User: The target is a flavin reductase like domain-containing protein from unclassified Chitinophagaceae.

Target sequence: MASLKTKPWNRTAEAVYSLVTSSNGRYNMNICTYVTAISMQPKMYAIAVYHNTHTHNNMMQEDVFVLQLLHESQYKLVNYLGKHSGSTTDKLKYLQSKNLIAQWQGIPVLKEAAAYLLLEKQAIITTGGDHDLLIASVKAYANNKAGAPLTLEHLRKNGIIRSGK

Starting minibinder sequence: DEEAVEKVIARIMRALDDDDDDDPFLDHFGDIKFDDKVMKAMTPEQREKVEKFEAESKNDEAALDKALNDDQ

Predicted complex (target, then binder):
């Protein structure tokens, strides 16, 4: 039996999401996996957002977001959405030029995502860690592309992220 | 105020650390915001890390183009 050296938090298979945020009419999309439902009624989500990001800045200023459950077919977008610095407006223009953007609830979304959740901010919780926690209620939702959502395991197996220690 | 800028720089440097095998998802914080005040306070070494990160980001667009065409 091989020795198990992988840390607990790198052995999980969380779903991969993108949070759509805005500031002054300019939209941004990120990649996030620190996401969980935290209430059945009202339906609520908690989303941890890293400090000093465009997403963090936008969520402090605006109250409405779209959480996108990514589809397994979208694993090739993850590096583009997750690794680009400060070019979110350019990201959306690029994705739009590739016919990968649709509109939902008047907000740009990824055309091929598995599902969308319209979120309204209820609270921001600060901690001693490197993320702040967005607490939001679900005001609307839609299923979109059928099939399996994207997971961290898909990303590891495709070499999109390192396997970790 | 200078302490706040230093803490912001430290957080940015942690987010750009591509050698952190404990948290391999860290290098997907390309959403990082680089404002002028923070950039001016960086050392040459810290600024070089930002430049490397931005150069790698341009490669990601080319890689996405290739992947999308290969699926045709």
């Amino acid at each position: 039996m091989a020795s198990l050296k992988t840390k607990p938090w790198n052995r999980t298979a969380e779903a991969v999401y993108s949070l759509v945020t805005s500031s002054n009419g300019r939209y941004n999309m990120n990649i996030c996996t620190y996401v969980t439902a935290i209430s059945m009624q009202p339906k609520m989500y908690a989303i941890a957002v890293y400090h000093n990001t465009h997403t963090h800045n936008n969520m402090m200023q605006e109250d409405v977001f779209v959480l996108q459950l990514l589809h397994e077919s979208q694993y090739k977008l993850v590096n583009y959405l997750g690794k680009h610095s400060g070019s979110t407006t350019d990201k959306l223009k690029y994705l739009q030029s590739k016919n990968l953007i649709a509109q939902w609830q008047g907000i740009p979304v990824l055309k091929e995502a598995a599902a969308y959740l319209l979120l309204e901010k209820q609270a921001i919780i600060t901690t001693g860690g490197d993320h702040d926690l967005l607490i939001a209620s679900v005001k609307a939702y839609a299923n979109n592309k059928a099939g399996a959502p994207l997971t961290l395991e898909h990303l590891r197996k495709n070499g999109i992220i390192r396997s970790g220690k | 105020d200078e302490e706040a800028v230093e803490k912001v720089i430290a957080r940015i440097m942690r987010a750009l650390d591509d050698d952190d095998d404990d948290d391999p998802f860290l290098d997907h914080f390309g959403d990082i915001k680089f404002d002028d005040k923070v950039m001016k306070a960086m050392t040459p070494e810290q600024r070089e890390k930002v430049e490397k990160f931005e150069a790698e980001s341009k490669n990601d667009e080319a890689a996405l183009d290739k992947a999308l065409n290969d699926d045709q």

Reply: Every structure and change in binding described here is predicted by computation, not measured.

User: Is L64Y in the binder likely to strengthen binding?

Reply: No, it is probably neutral. Leu64, in the binder's fifth helix, rests against the target's Lys76, Leu77, Tyr80 and Tyr94, and tyrosine keeps the same neighbours. The patch seems to accept a larger ring without rewarding it, so the starting design stays.

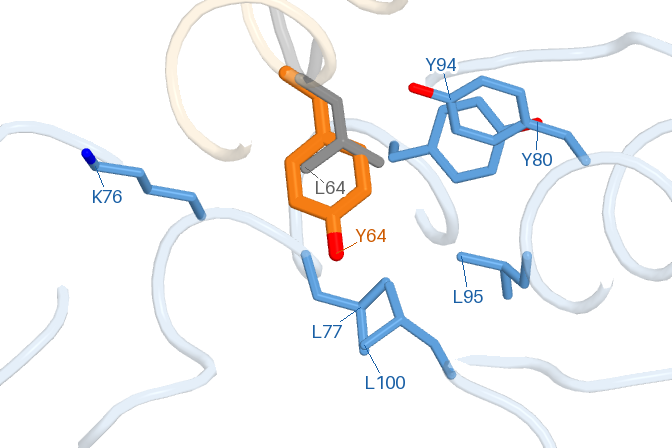
L64Y beside the target's Lys76, Leu77, Tyr80 and Tyr94, with the old side chain gray, the new one orange and target residues blue. The close-ups each come from a single predicted structure, whose polar contacts are dashed; the discussion ignores those that don't recur across predictions.

User: Is F29W an upgrade over the starting design?

Reply: No, it is predicted to be a sideways move. Phe29, in the second helix, lies against the target's Tyr50. Tryptophan instead meets Lys83 and forms a backbone hydrogen bond with Gly82, while the binder's His28 loses its hydrogen bond to the target's Asn79. The gains and losses may cancel.

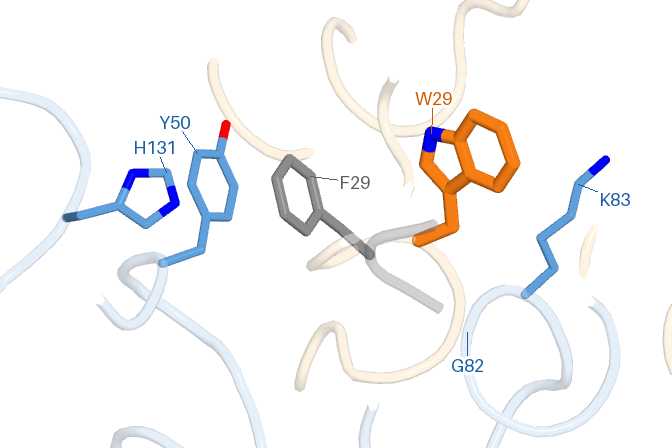
F29W with the target's Tyr50, Gly82 and Lys83.

User: How does A15L look for binding?

Reply: Unremarkable, with predicted binding unchanged. Ala15, in the first helix, already touches the target's Tyr50. Leucine offers more nonpolar surface but finds no further partner, and it is not kept.

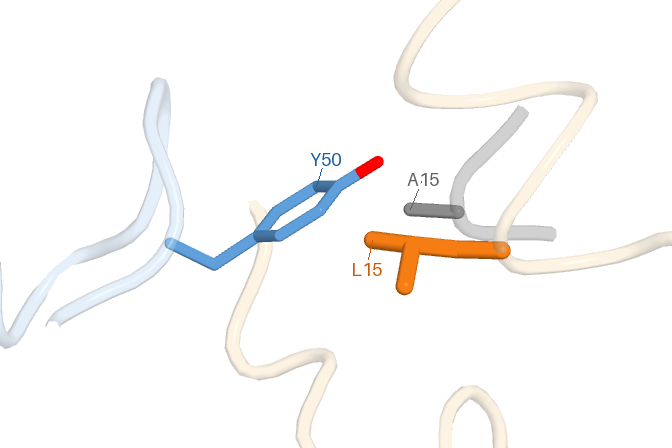
A15L next to the target's Tyr50.

User: Is the interaction likely to be reinforced by D27Q, D31S and S57H together?

Reply: No, it is likely undermined, and this mutant cannot be placed reliably on the target. In the starting binder, Asp27 forms a salt bridge with the target's Lys83, Asp31 hydrogen bonds to Asn28, His54 and Thr55, and Ser57 bonds to Lys83 and His84. Disturbing these polar links could explain the loss, but no single replacement can be blamed from this mutant.

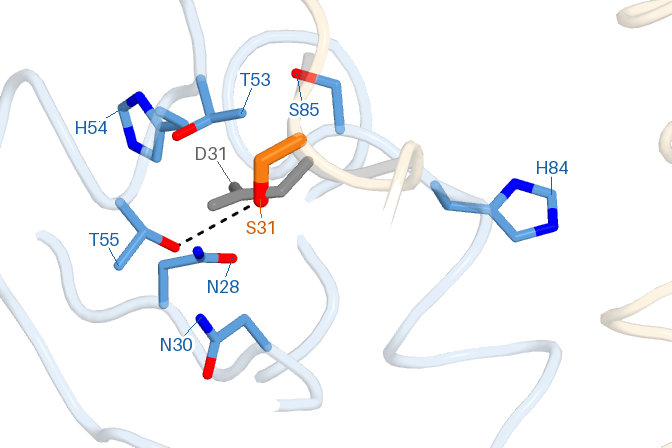
D31S among the target's Asn28, Thr53, His54 and Thr55.

User: If S57Y were made, would you call the result a stronger or weaker binder?

Reply: Neither; it is predicted to be comparable. Ser57, in the fourth helix, gives up its hydrogen bonds with the target's Lys83 and His84, and the tyrosine settles against Tyr80, His84 and Thr89. The added surface contact may just repay the lost bonds.

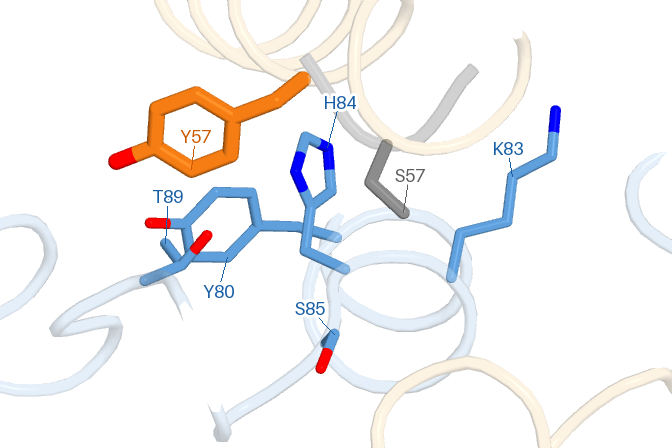
S57Y near the target's Tyr80, Lys83, His84 and Thr89.

User: By your best estimate, does R11H strengthen, weaken or preserve binding?

Reply: It preserves it, by this estimate. Arg11, in the first helix, touches the target's His51 and hydrogen bonds to Asn52 and, through its backbone, to Tyr50. The shorter histidine keeps that backbone bond and turns its side chain to Tyr50 too, apparently an even exchange. Arginine stays.

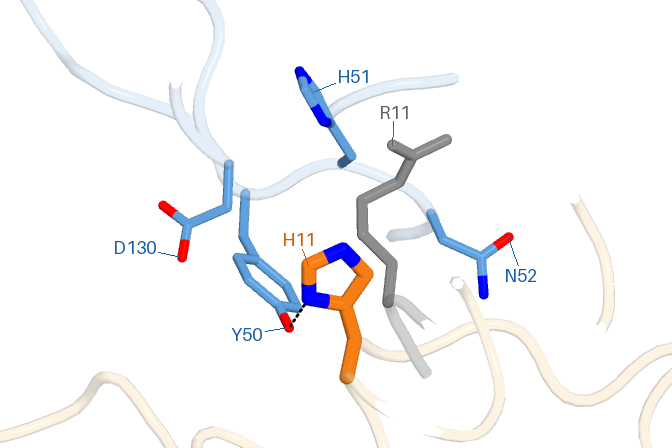
R11H with the target's Tyr50, His51 and Asn52.

User: Is F29L likely to strengthen binding?

Reply: No, it is probably neutral. Leucine loses the contact that Phe29 makes with the target's Tyr50 and only grazes Gly82 and Lys83. Tryptophan also leaves Tyr50 without penalty, which suggests that this ring contact is dispensable.

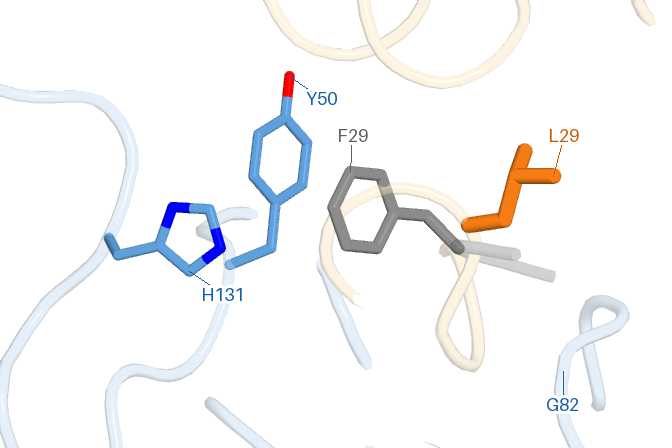
F29L near the target's Tyr50 and Gly82.

User: Is K33L an upgrade over the best design so far?

Reply: No, the prediction is a sideways move. Lys33, in the loop after the second helix, pairs its backbone with that of the target's Asn52 and lies along Thr53 and His54. Leucine preserves all of this, so the backbone and the nonpolar stem probably matter more than the charge.

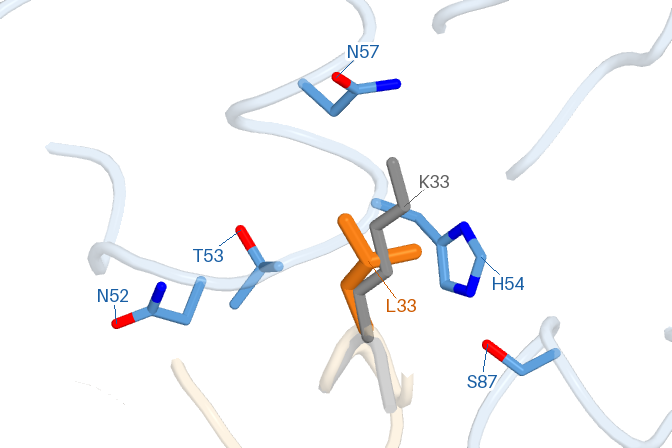
K33L along the target's Asn52, Thr53 and His54.

User: How does D31A look for binding?

Reply: Poor; predicted binding deteriorates, and the mutant's position on the target becomes uncertain. Asp31, at the end of the second helix, hydrogen bonds to the target's Asn28 and to both the side chain and backbone of Thr55. Alanine could still pair its backbone with His54, but has no carboxylate to accept the other bonds. As this replacement is made alone, it points to Asp31 as an anchor.

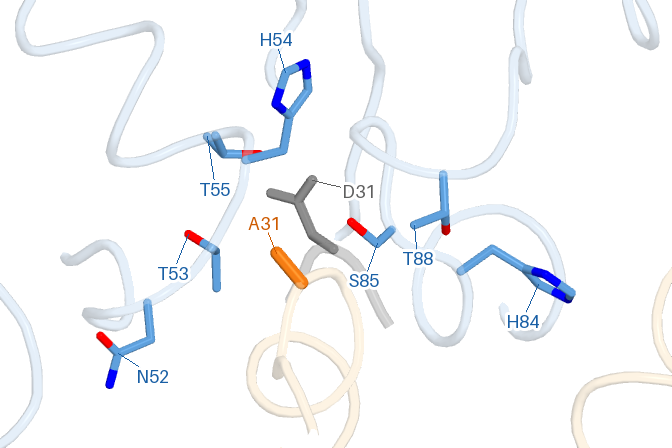
D31A beside the target's Thr53, His54 and Thr55.

User: Is the interaction likely to be reinforced by I32N?

Reply: No, it is likely undermined, again with no dependable bound arrangement. Ile32 sits in the loop directly after Asp31 and leans on the target's Tyr50. Polar asparagine is a poorer match for an aromatic face, and it might also unsettle the backbone bonds made on either side.

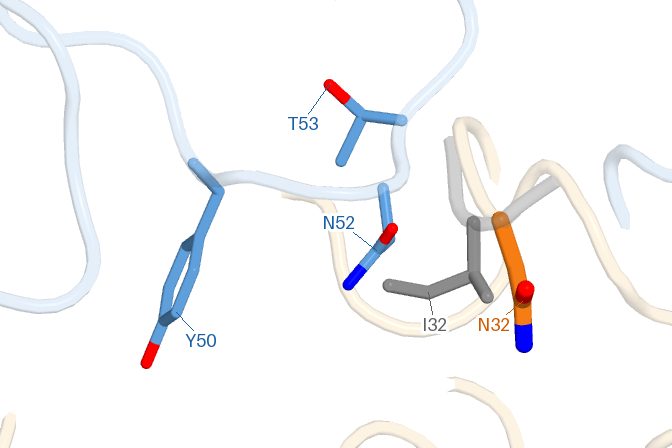
I32N near the target's Tyr50, Asn52 and Thr53.

User: Would F34M give a stronger or weaker binder?

Reply: Neither, according to the prediction. Phe34, further along that loop, only brushes the target's Ser85, and methionine brushes Ser87 instead. Exchanging nonpolar side chains with so little contact seems to matter little.

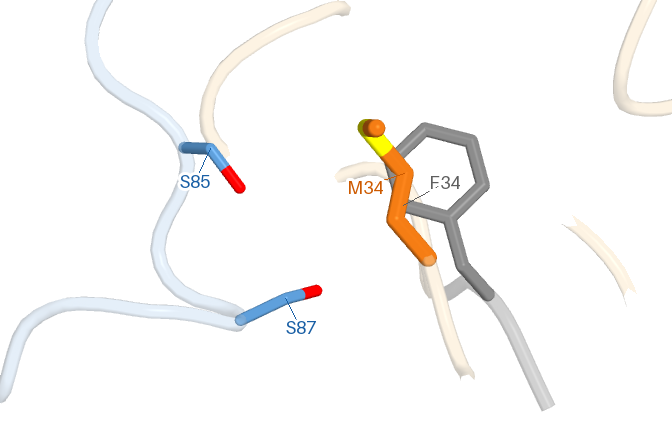
F34M with the target's Ser85 and Ser87.

User: What is your best estimate of how D19E affects binding?

Reply: It preserves it, by this estimate. Asp19, in the acidic loop after the first helix, has only a glancing contact with the target's Arg162. Glutamate keeps the charge and finds no lasting partner. The starting design is still the best so far.

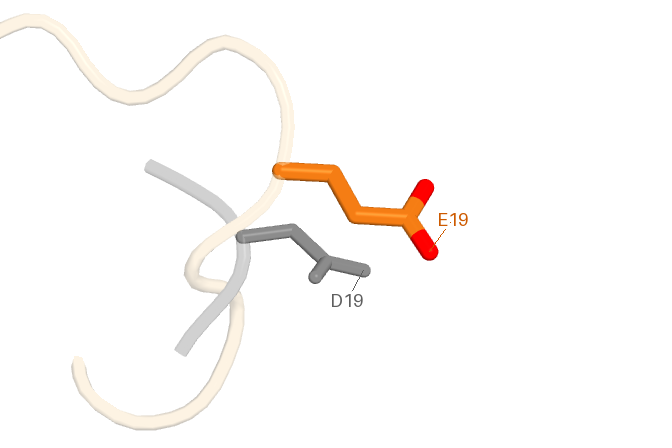
D19E, with no target residue close enough to be drawn.

User: Are R14L, D31I and L68F together likely to strengthen binding?

Reply: No, they probably weaken it greatly, and no trustworthy complex emerges. The binder's Arg14 and Leu68 only skim the target's Tyr50 and Leu100, respectively, whereas isoleucine at 31 removes the carboxylate that bonds to Asn28 and Thr55. Given the D31A result, D31I is the main suspect, though the other replacements may contribute.

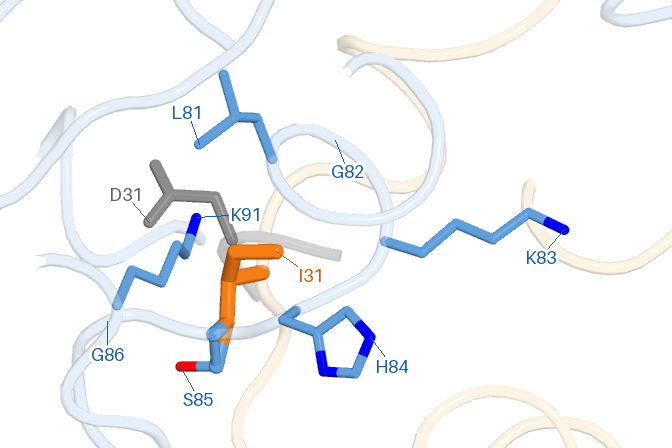
D31I near the target's Gly82, Lys83, His84 and Ser85.

User: Is the mutant with A4R, D27L and F53Y an upgrade over the best design so far?

Reply: Yes, it is predicted to be a large upgrade, and all three are carried forward. In the first helix, Ala4 has no stable partner, while arginine reaches the target's His51. In the second, Leu27 trades the aspartate's salt bridge with the target's Lys83 for contact with Ile31 and Ile161, nonpolar side chains well suited to leucine. In the fourth, Tyr53 stays against the target's Lys83 as phenylalanine does, loses Ser85, and adds a hydrogen bond to the Lys83 backbone.

The binder also shifts on the target, and its Arg11 and Asp18 gain salt bridges with the target's Asp130 and Arg162, respectively. Burying the leucine is a plausible source of the gain, but the replacements cannot be credited separately.

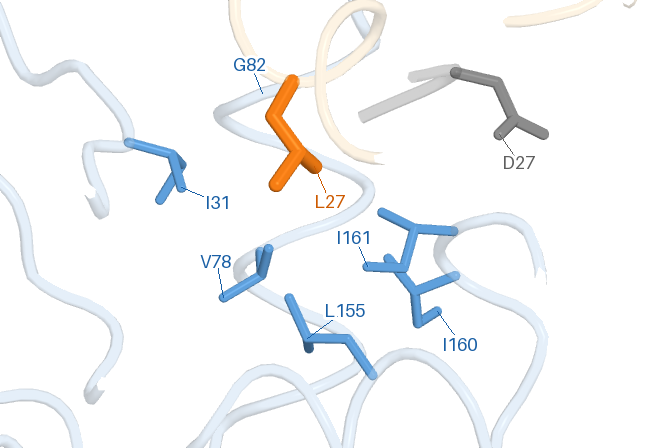
D27L with the target's Ile31, Val78 and Ile161, the old binder laid onto the new pose.

User: How do D18M, K33R and V38T look when added to that design?

Reply: Very poor; predicted binding deteriorates sharply, so none is kept. Methionine at loop position 18 gives up the salt bridge with the target's Arg162 and makes no lasting contact. Arg33 retains the backbone bond to the target's Asn52 and also reaches Asn57, while Thr38, in the third helix, loses valine's faint touch on Asn52.

Elsewhere, the binder's Arg4 leaves His51 and its Arg11 leaves Asp130. The lost charge pairs may explain the drop, but the binder's Asp19 takes over at Arg162, so the case against D18M alone is uncertain.

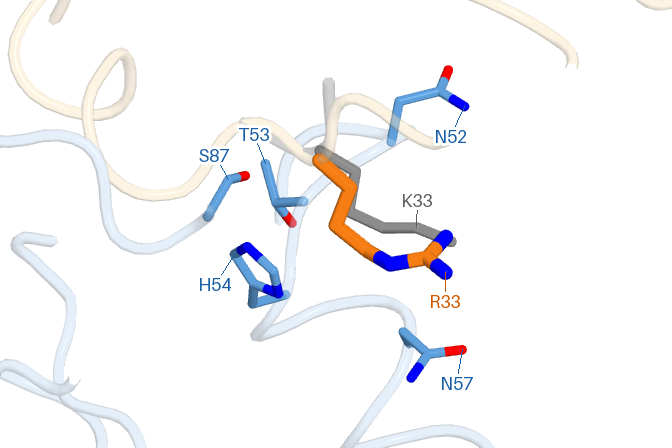
K33R beside the target's Asn52, Thr53, His54 and Asn57.

User: Is the interaction likely to be reinforced by P24Q?

Reply: Yes, it is likely reinforced, and this becomes the best design so far. Pro24, at the start of the second helix, now only grazes the target's Asn10, Leu152 and Ile161. Glutamine hydrogen bonds to Thr33 and rests against Leu152, so its reach and polar tip seem to suit this mixed surface. The gain comes even though the binder's Tyr53 loses its hydrogen bond to Lys83.

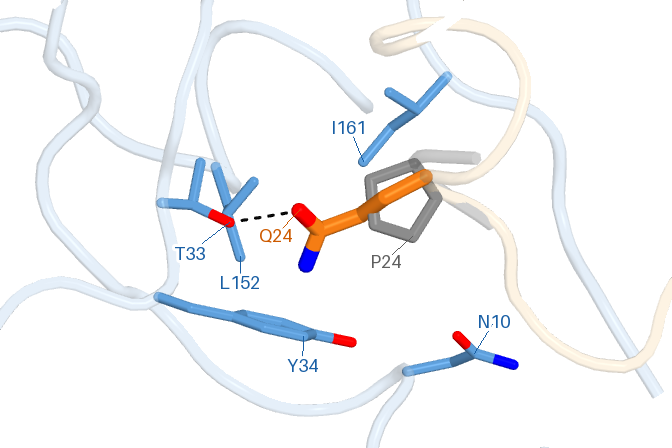
P24Q among the target's Asn10, Thr33, Leu152 and Ile161.

User: If D60G were added, would you call the result a stronger or weaker binder?

Reply: Stronger, by prediction, and it is kept. Asp60, in the loop before the fifth helix, touches the target's Asn79, whereas glycine only skims Tyr80 and His84. These local contacts do not explain the gain. Glycine's flexibility may let the binder settle differently, since its Val8 now meets the target's Tyr50 and its Asp18 gains a salt bridge with Lys165.

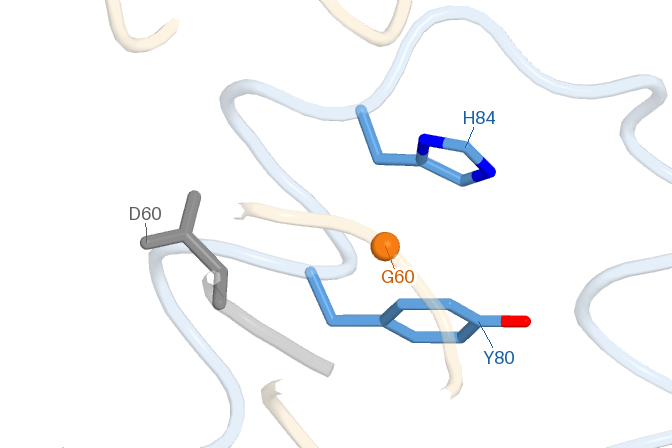
D60G near the target's Tyr80 and His84, the old binder laid onto the new pose.

User: Which design is best overall?

Reply: The one carrying A4R, P24Q, D27L, F53Y and D60G. It is predicted to bind far better than the start, with a confidently modelled interface.

Final sequence: DEERVEKVIARIMRALDDDDDDDQFLLHFGDIKFDDKVMKAMTPEQREKVEKYEAESKNGEAALDKALNDDQ

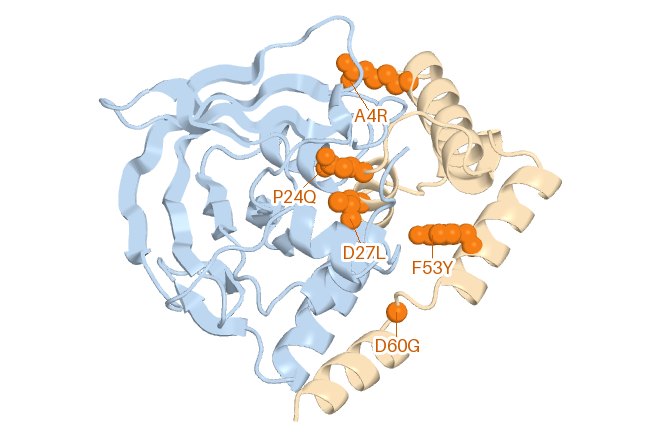
The final complex, with the target pale blue, the binder pale orange and the side chains that differ from the start as orange spheres.

User: What does this target want from a binder?

Reply: The predictions favor an aspartate at binder position 31, bonding to the target's Asn28 and Thr55, followed by a nonpolar residue at 32 and a backbone at 33 that pairs with Asn52. They favor glutamine at 24 to reach the target's Thr33, and glycine in the loop at 60. Leucine at 27, against the target's Ile31 and Ile161, is favored as part of a set with Arg4 and Tyr53.

The best model also pairs the binder's acidic loop, notably Asp18, Asp21 and Asp23, with the target's Lys7, Arg162 and Lys165, and sets the binder's Leu64 against Leu77, Tyr80 and Tyr94. Extra bulk at binder positions 15, 29, 57 and 64 brings no predicted benefit. The changes to avoid are removing the carboxylate at 31, putting a polar residue like asparagine at 32 and, less certainly, removing the charge at 18.